Researcher: The target is a nucleoside 2-deoxyribosyltransferase-like protein from Flavobacteriaceae: MRVFTAKDKLPVKNEDETCCFLAGSIDFKESTSWRDLVVSGSSKNTIFFDPTREDHDVLGNQEMVCHIQWELEALELADMIILNFLPDAKSPISLVELGLYRKSNKLIVRCPKEFFQYRYVSTICDKYNTPIYHNFEEVFKYV

The starting minibinder is: SIFDPFSLDVVNPESPYTVKEQVFVIVRRPEYAIDTGALPYTDKDDDELLAYVLRAIDLVEAYQ

Computed backbone of the complex, before any changes:
């Protein structure tokens, strides 16, 4: 499987390939990122778009815009968007992404009941028939 | 910088960037950018944060 980051040129898809964007906050409490777990646990022919970067905190304004342009292009190219909410995060960017892509039919949402806006997230997912799961392992059946 | 200072109520019409790009930059500003999962919750009301998110979404969709 292949993983693309904001430093990579986005691929031209082959007919048999599926692109998955990995959206959500970073869990700094964990030594292994949840994105790495999704990538390593993938059993299908899936290309991953990973929007995280080690130098995020030192980006200038123009570098931040270039990063966002890559993210938006990757979100449009993706066939699936895994959107993972964390119980201790507020995740305003992830909440904006949920809202903007709510009609896309490509969101796969993981949201624990402890997330402070769980009711909002679950209400949006129910309205637009978006798969939503409490347990993180449920996302592996898509990748 | 061309990203200084518009609230979500007012986009910069002279920006070379789309409204969607501008909104994604604005929501990363420090007083609202608690997207790392490890940072402490600020003093902002949970309802106030959701209202901010919904305004960002409305702004992007108004310019599509």
């Amino acid at each position: 499987m292949r993983v693309f980051t904001a430093k990579d040129k986005l691929p031209v898809k082959n007919e048999d390939e599926t692109c998955c964007f990995l959206a959500g906050s970073i869990d700094f409490k964990e030594s292994t990122s949840w994105r790495d777990l999704v990538v390593s646990g993938s059993s299908k022919n899936t290309i991953f778009f990973d929007p995280t970067r080690e130098d995020h905190d030192v980006l200038g304004n123009q570098e931040m815009v270039c990063h966002i342009q890559w993210e938006l292009e990757a979100l449009e190219l993706a066939d699936m968007i895994i959107l993972n909410f964390l119980p201790d995060a507020k995740s305003p960017i992830s909440l904006v992404e949920l809202g903007l892509y709510r009609k896309s039919n490509k969101l796969i949402v993981r949201c624990p009941k402890e997330f402070f806006q769980y009711r909002y997230v679950s209400t949006i997912c129910d309205k637009y028939n978006t798969p939503i799961y409490h347990n993180f392992e449920e996302v592996f059946k898509y990748v | 910088s061309i990203f200084d200072p518009f609230s979500l109520d007012v986009v910069n019409p002279e920006s070379p960037y789309t409204v969607k790009e501008q909104v994604f930059v604005i929501v990363r500003r420090p007083e609202y950018a608690i997207d790392t999962g490890a940072l402490p919750y600020t003093d902002k009301d949970d309802d106030e944060l959701l209202a901010y998110v919904l305004r960002a979404i409305d702004l992007v969709e108004a310019y599509q």

Modeller: All structures and effects on binding here come from predicted complexes, not from measurements.

Researcher: Is binding impaired by Y17E in the binder?

Modeller: Yes, it is predicted to be severely impaired. This loop tyrosine rests against the target's V65, and with glutamate no reliable binding arrangement emerges. A charged carboxylate is probably a poor cover for that hydrophobic spot. The starting design remains the incumbent.

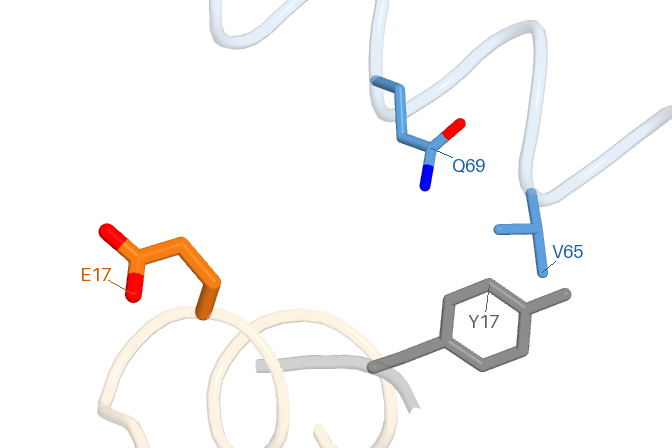
Y17E is overlaid on the earlier pose, with the old side chain gray, the new one orange and target V65 and Q69 blue. Each close-up shows one of several predicted models, with close polar atoms joined by dashes; the discussion ignores those that don't recur across predictions.

Researcher: Is the V25L, A56T mutant predicted to improve on the incumbent?

Modeller: No, it is a step backward. Position 25, in the binder's first helix, still meets target I68, while 56, in the second, loses a glancing touch on target V96. The binder shifts, giving up hydrogen bonds to target Y101 and S25. Added bulk may displace it, but neither substitution can be blamed alone.

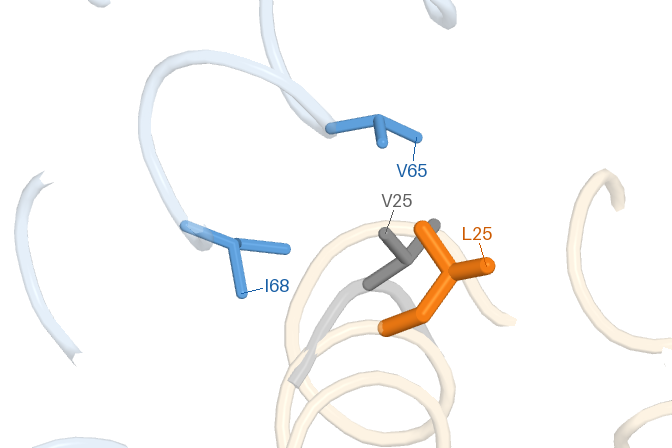
V25L is shown with target V65 and I68.

Researcher: Will Y32N let the binder engage the target more strongly?

Modeller: Yes, much more strongly in the prediction. The first-helix tyrosine only grazes target P92, whereas asparagine lies against target F28 and hydrogen-bonds to target H56. A compact amide may suit these loops, though contacts also rearrange elsewhere, with binder V25 gaining target M64 and binder V27 gaining target P92. This mutant becomes the incumbent.

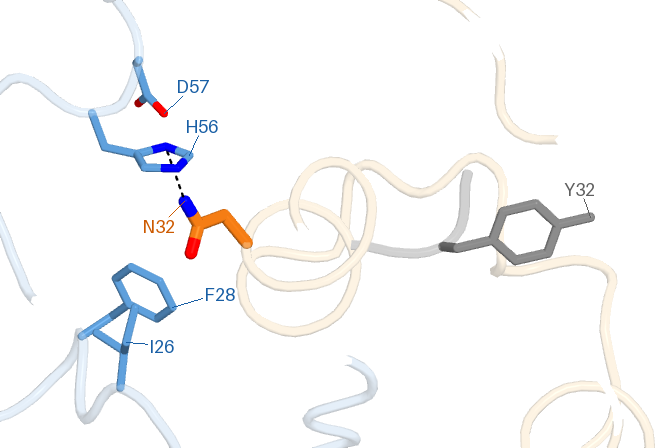
Y32N is shown with target I26, F28, H56 and D57, the old binder overlaid on the new pose.

Researcher: With N32 in place, is binding impaired by Y17E?

Modeller: Yes, predicted binding again suffers badly. The ring that covers target V65 is gone, and the binder has no dependable placement. The gain from Y32N evidently cannot make up for it, so Y17 stays.

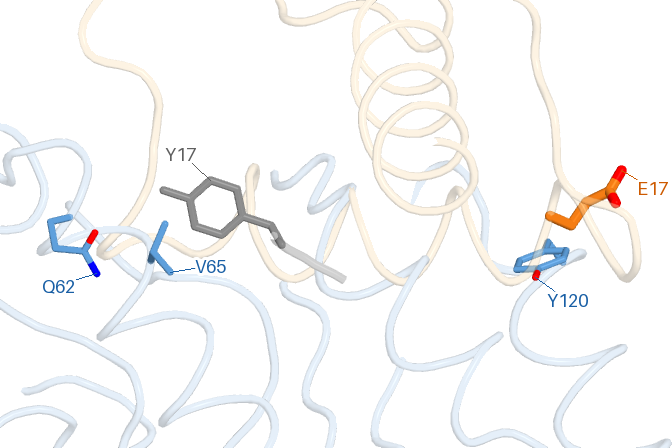
Y17E is overlaid on the earlier pose, with target Q62, V65 and Y120.

Researcher: Is P16E expected to be an improvement on the incumbent?

Modeller: No, roughly equal. Neither proline nor glutamate makes lasting contact with the target from this loop position, which may be why charge is tolerated here but not next door. P16 is kept.

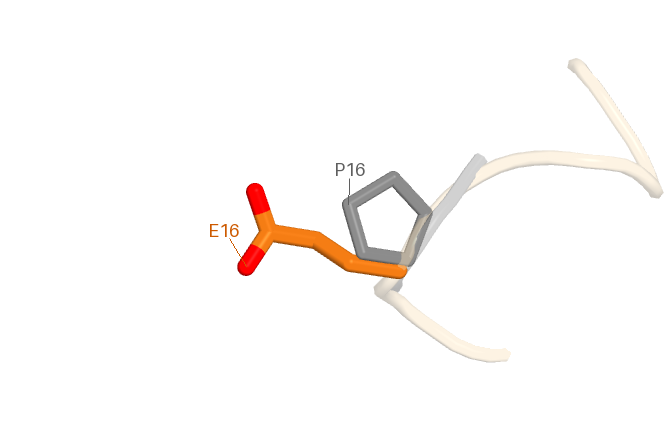
P16E is shown with no target residue near enough to draw.

Researcher: Will Y17E with L54E give a stronger hold on the target?

Modeller: No, the modelled hold is far weaker. The binder's E17 and F3 both lack the former contact with target V65, while E54, in the second helix, leans on target Y120 as leucine does. Y17E is very damaging alone, so this says little about L54E. The pair is dropped.

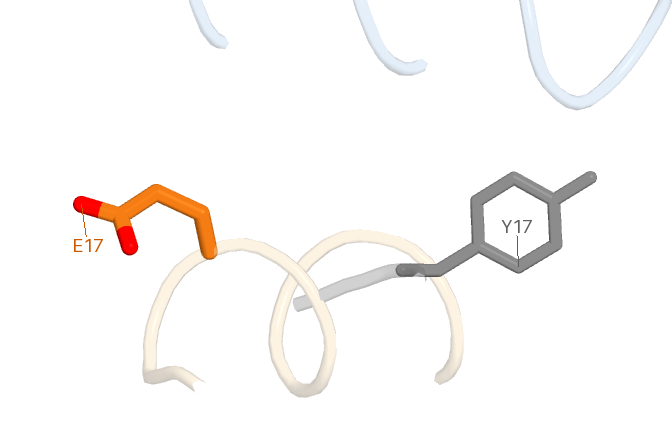
Y17E is shown with the old binder overlaid on the new pose and no target residue near enough to draw.

Researcher: Is binding impaired by P30L with L54E?

Modeller: Not at all; it is predicted to be greatly enhanced. Binder E54 still lies against target Y120 and adds a hydrogen bond to it, which leucine's side chain cannot make. Binder Y41 also gains contact with target K90, and binder D43 forms a salt bridge to that lysine. Position 30 has no persistent target contact either way, but replacing proline may steady the first helix. The credit cannot be divided, and both substitutions enter the incumbent.

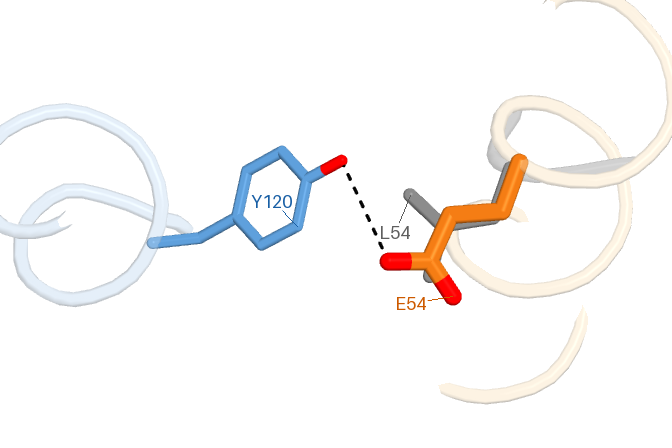
L54E is shown with target Y120.

Researcher: Is the L50R, V60T mutant predicted to be better than the incumbent?

Modeller: No, about level. In the second helix, R50 keeps leucine's contacts with target Q117 and Y120 and adds a hydrogen bond to the glutamine. Binder T60, shaped much like valine, still meets target L100. The new bond may only repay the cost of taking polar groups out of water. Neither substitution is kept.

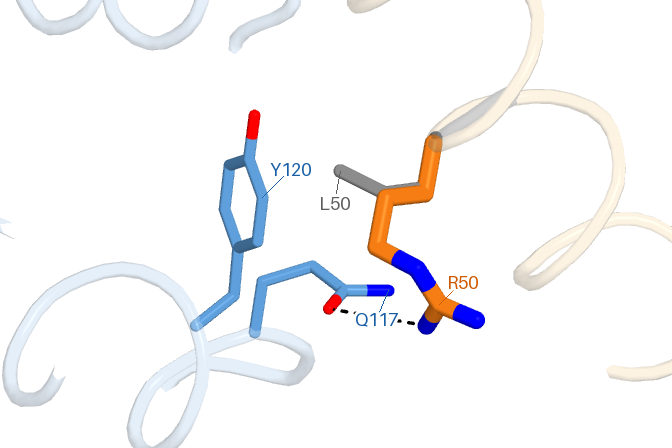
L50R is shown with target Q117 and Y120.

Researcher: Will N32Y with D58E make the binder engage more strongly?

Modeller: No, about as strongly, by prediction. The restored tyrosine touches target D57 but loses asparagine's hydrogen bonds to target H56, and binder position 58 holds no stable contact before or after. Given the earlier gain from Y32N, the contacts don't explain this tie. Asparagine may matter less once L30 and E54 are present, or D58E may compensate. The incumbent stands.

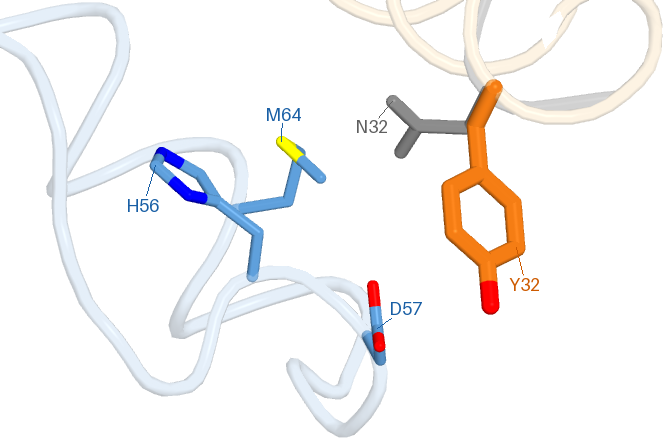
N32Y is shown with target H56, D57 and M64.

Researcher: Does L50N impair binding?

Modeller: No, predicted binding is preserved. Asparagine gives up leucine's contact with target Y120 but hydrogen-bonds to target Q117, plausibly an even trade at a partly polar site. L50 stays.

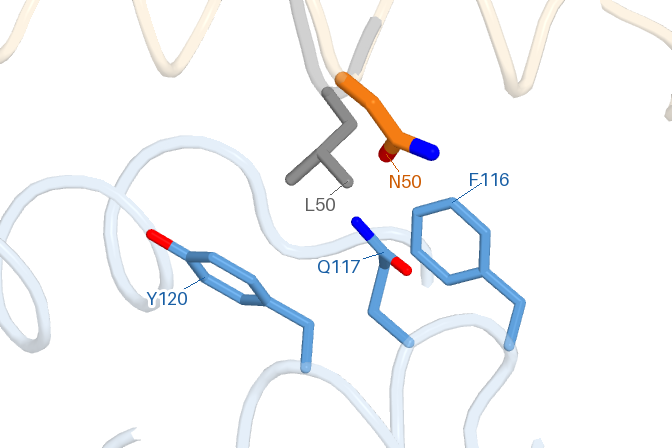
L50N is shown with target F116, Q117 and Y120.

Researcher: Is E31D predicted to improve on the incumbent?

Modeller: No, they are roughly equal. From the first helix, either acid sits against target S91, P92 and I93 and hydrogen-bonds to that isoleucine's backbone. The shorter reach seems sufficient, but E31 is retained.

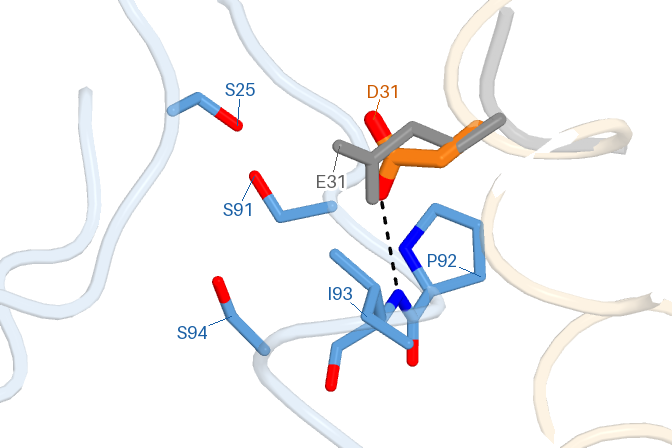
E31D is shown with target S25, S91, P92, I93 and S94.

Researcher: Will V53L with I57F strengthen engagement?

Modeller: No, it is predicted to weaken. On the second helix, L53 keeps valine's contacts with target P92, L95 and V96. Binder F57 leaves target V96, stays on G99 and reaches L100 and R102. Meanwhile binder K20 loses its salt bridge to target E76 and its hydrogen bond to target Y101. The larger pair may disturb a snug fit, though either substitution could be responsible. Both are discarded.

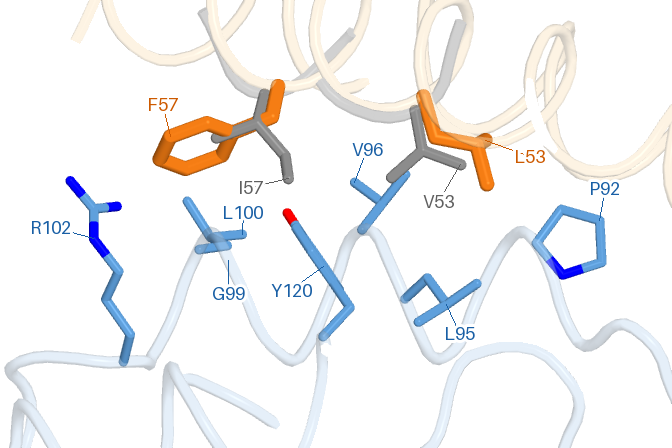
V53L and I57F are shown with target P92, L95, V96, G99, L100 and R102.

Researcher: Is binding impaired by V27I?

Modeller: No, it holds up in the model. Isoleucine keeps this first-helix position against target P92 and I93 and extends to V96. Other contacts slip, including binder F24 on target I93, perhaps cancelling the gain. V27 remains.

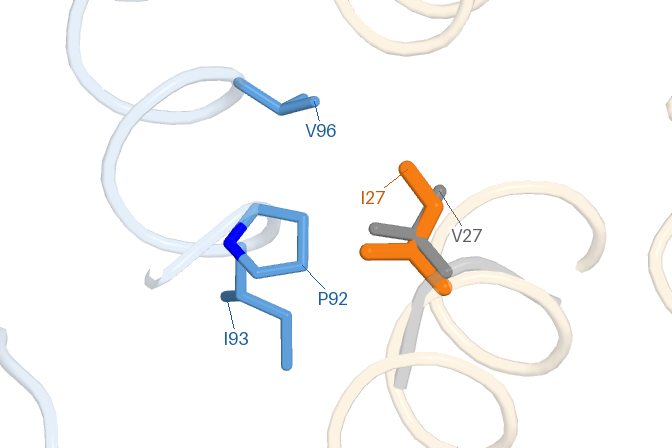
V27I is shown with target P92, I93 and V96.

Researcher: Is the L50I mutant expected to beat the incumbent?

Modeller: No, it comes out much the same. Both isomers rest on target Q117 and Y120, suggesting that this surface is indifferent to where the side chain branches. Leucine is kept.

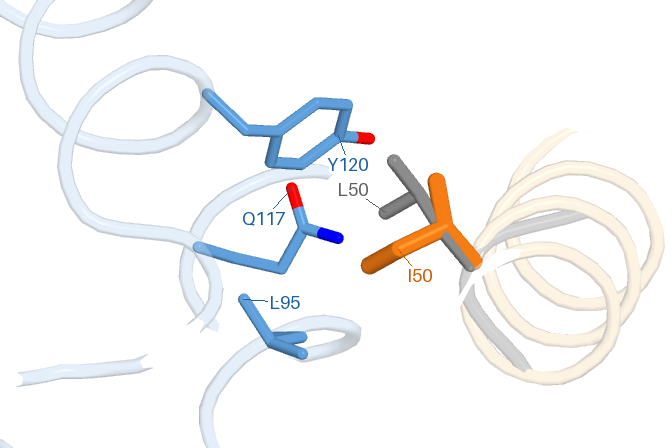
L50I is shown with target L95, Q117 and Y120.

Researcher: Will D46E let the binder engage more strongly?

Modeller: No, computed binding is about as strong. The longer acid, in the second helix, still touches target F116, but the salt bridges from binder positions 43 and 46 to target K90 both disappear. They may contribute little, as is common where water competes for charges. D46 stays.

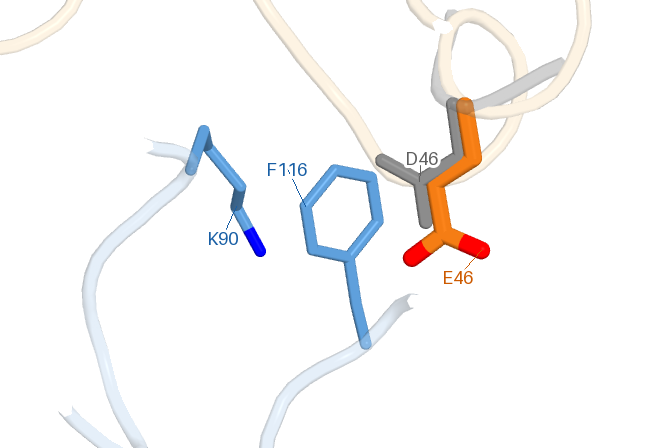
D46E is shown with target K90 and F116.

Researcher: Is binding impaired by V25A?

Modeller: No, it is predicted to be preserved. Valine contacts target M64, V65 and I68, whereas alanine just brushes I68, and binder R29 also loses contacts with target L59 and M64. The contacts don't explain why these losses cost so little. The incumbent keeps V25.

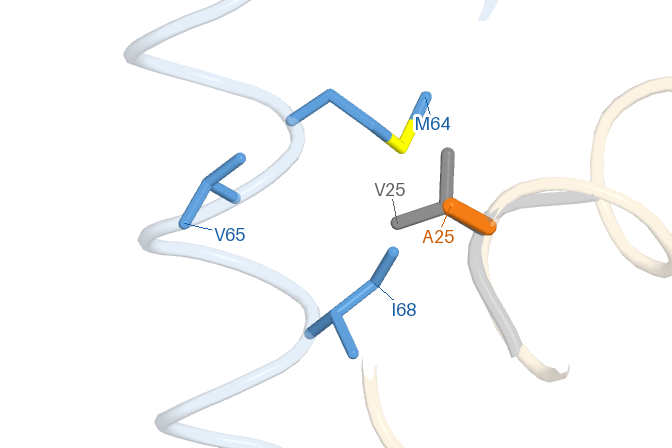
V25A is shown with target M64, V65 and I68.

Researcher: Which design is best overall?

Modeller: The one carrying P30L, Y32N and L54E has a confidently modelled interface and is predicted to bind far better than the start: SIFDPFSLDVVNPESPYTVKEQVFVIVRRLENAIDTGALPYTDKDDDELLAYVERAIDLVEAYQ

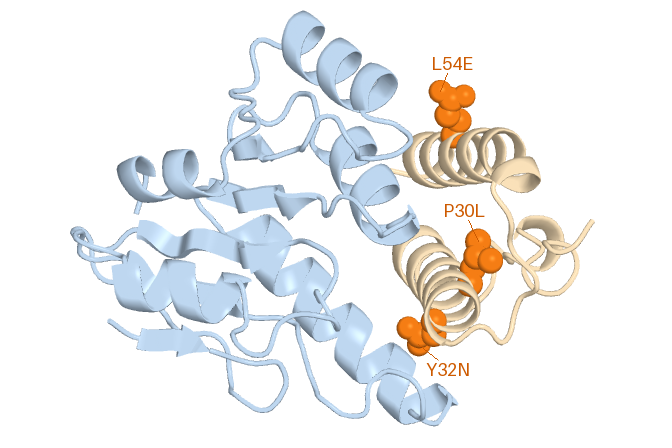
The final complex has the target in pale blue, the binder in pale orange and the side chains changed by P30L, Y32N and L54E as orange spheres.

Researcher: What does this target want from a binder?

Modeller: The predictions favor a hydrophobic core with polar partners around it. Binder F24 sits among target I68, L72, I93, V96 and L100, while binder V53 and I57 cover the stretch from target P92 to G99. Binder K20, R28 and E61 pair with target E76, E71 and R102, respectively, although none of these six binder positions is tested alone.

The substitutions favor keeping tyrosine at binder position 17 against target V65, and combining leucine at 30 with a glutamate at 54 that hydrogen-bonds to target Y120. Asparagine at 32, beside target H56, is favored too, though its advantage may depend on the surrounding sequence. Binder position 50 accepts varied chemistry, 25 can shrink, and 27, 31 and 46 tolerate close relatives. The predictions argue against glutamate at 17, and against the bulkier pairs V25L with A56T and V53L with I57F.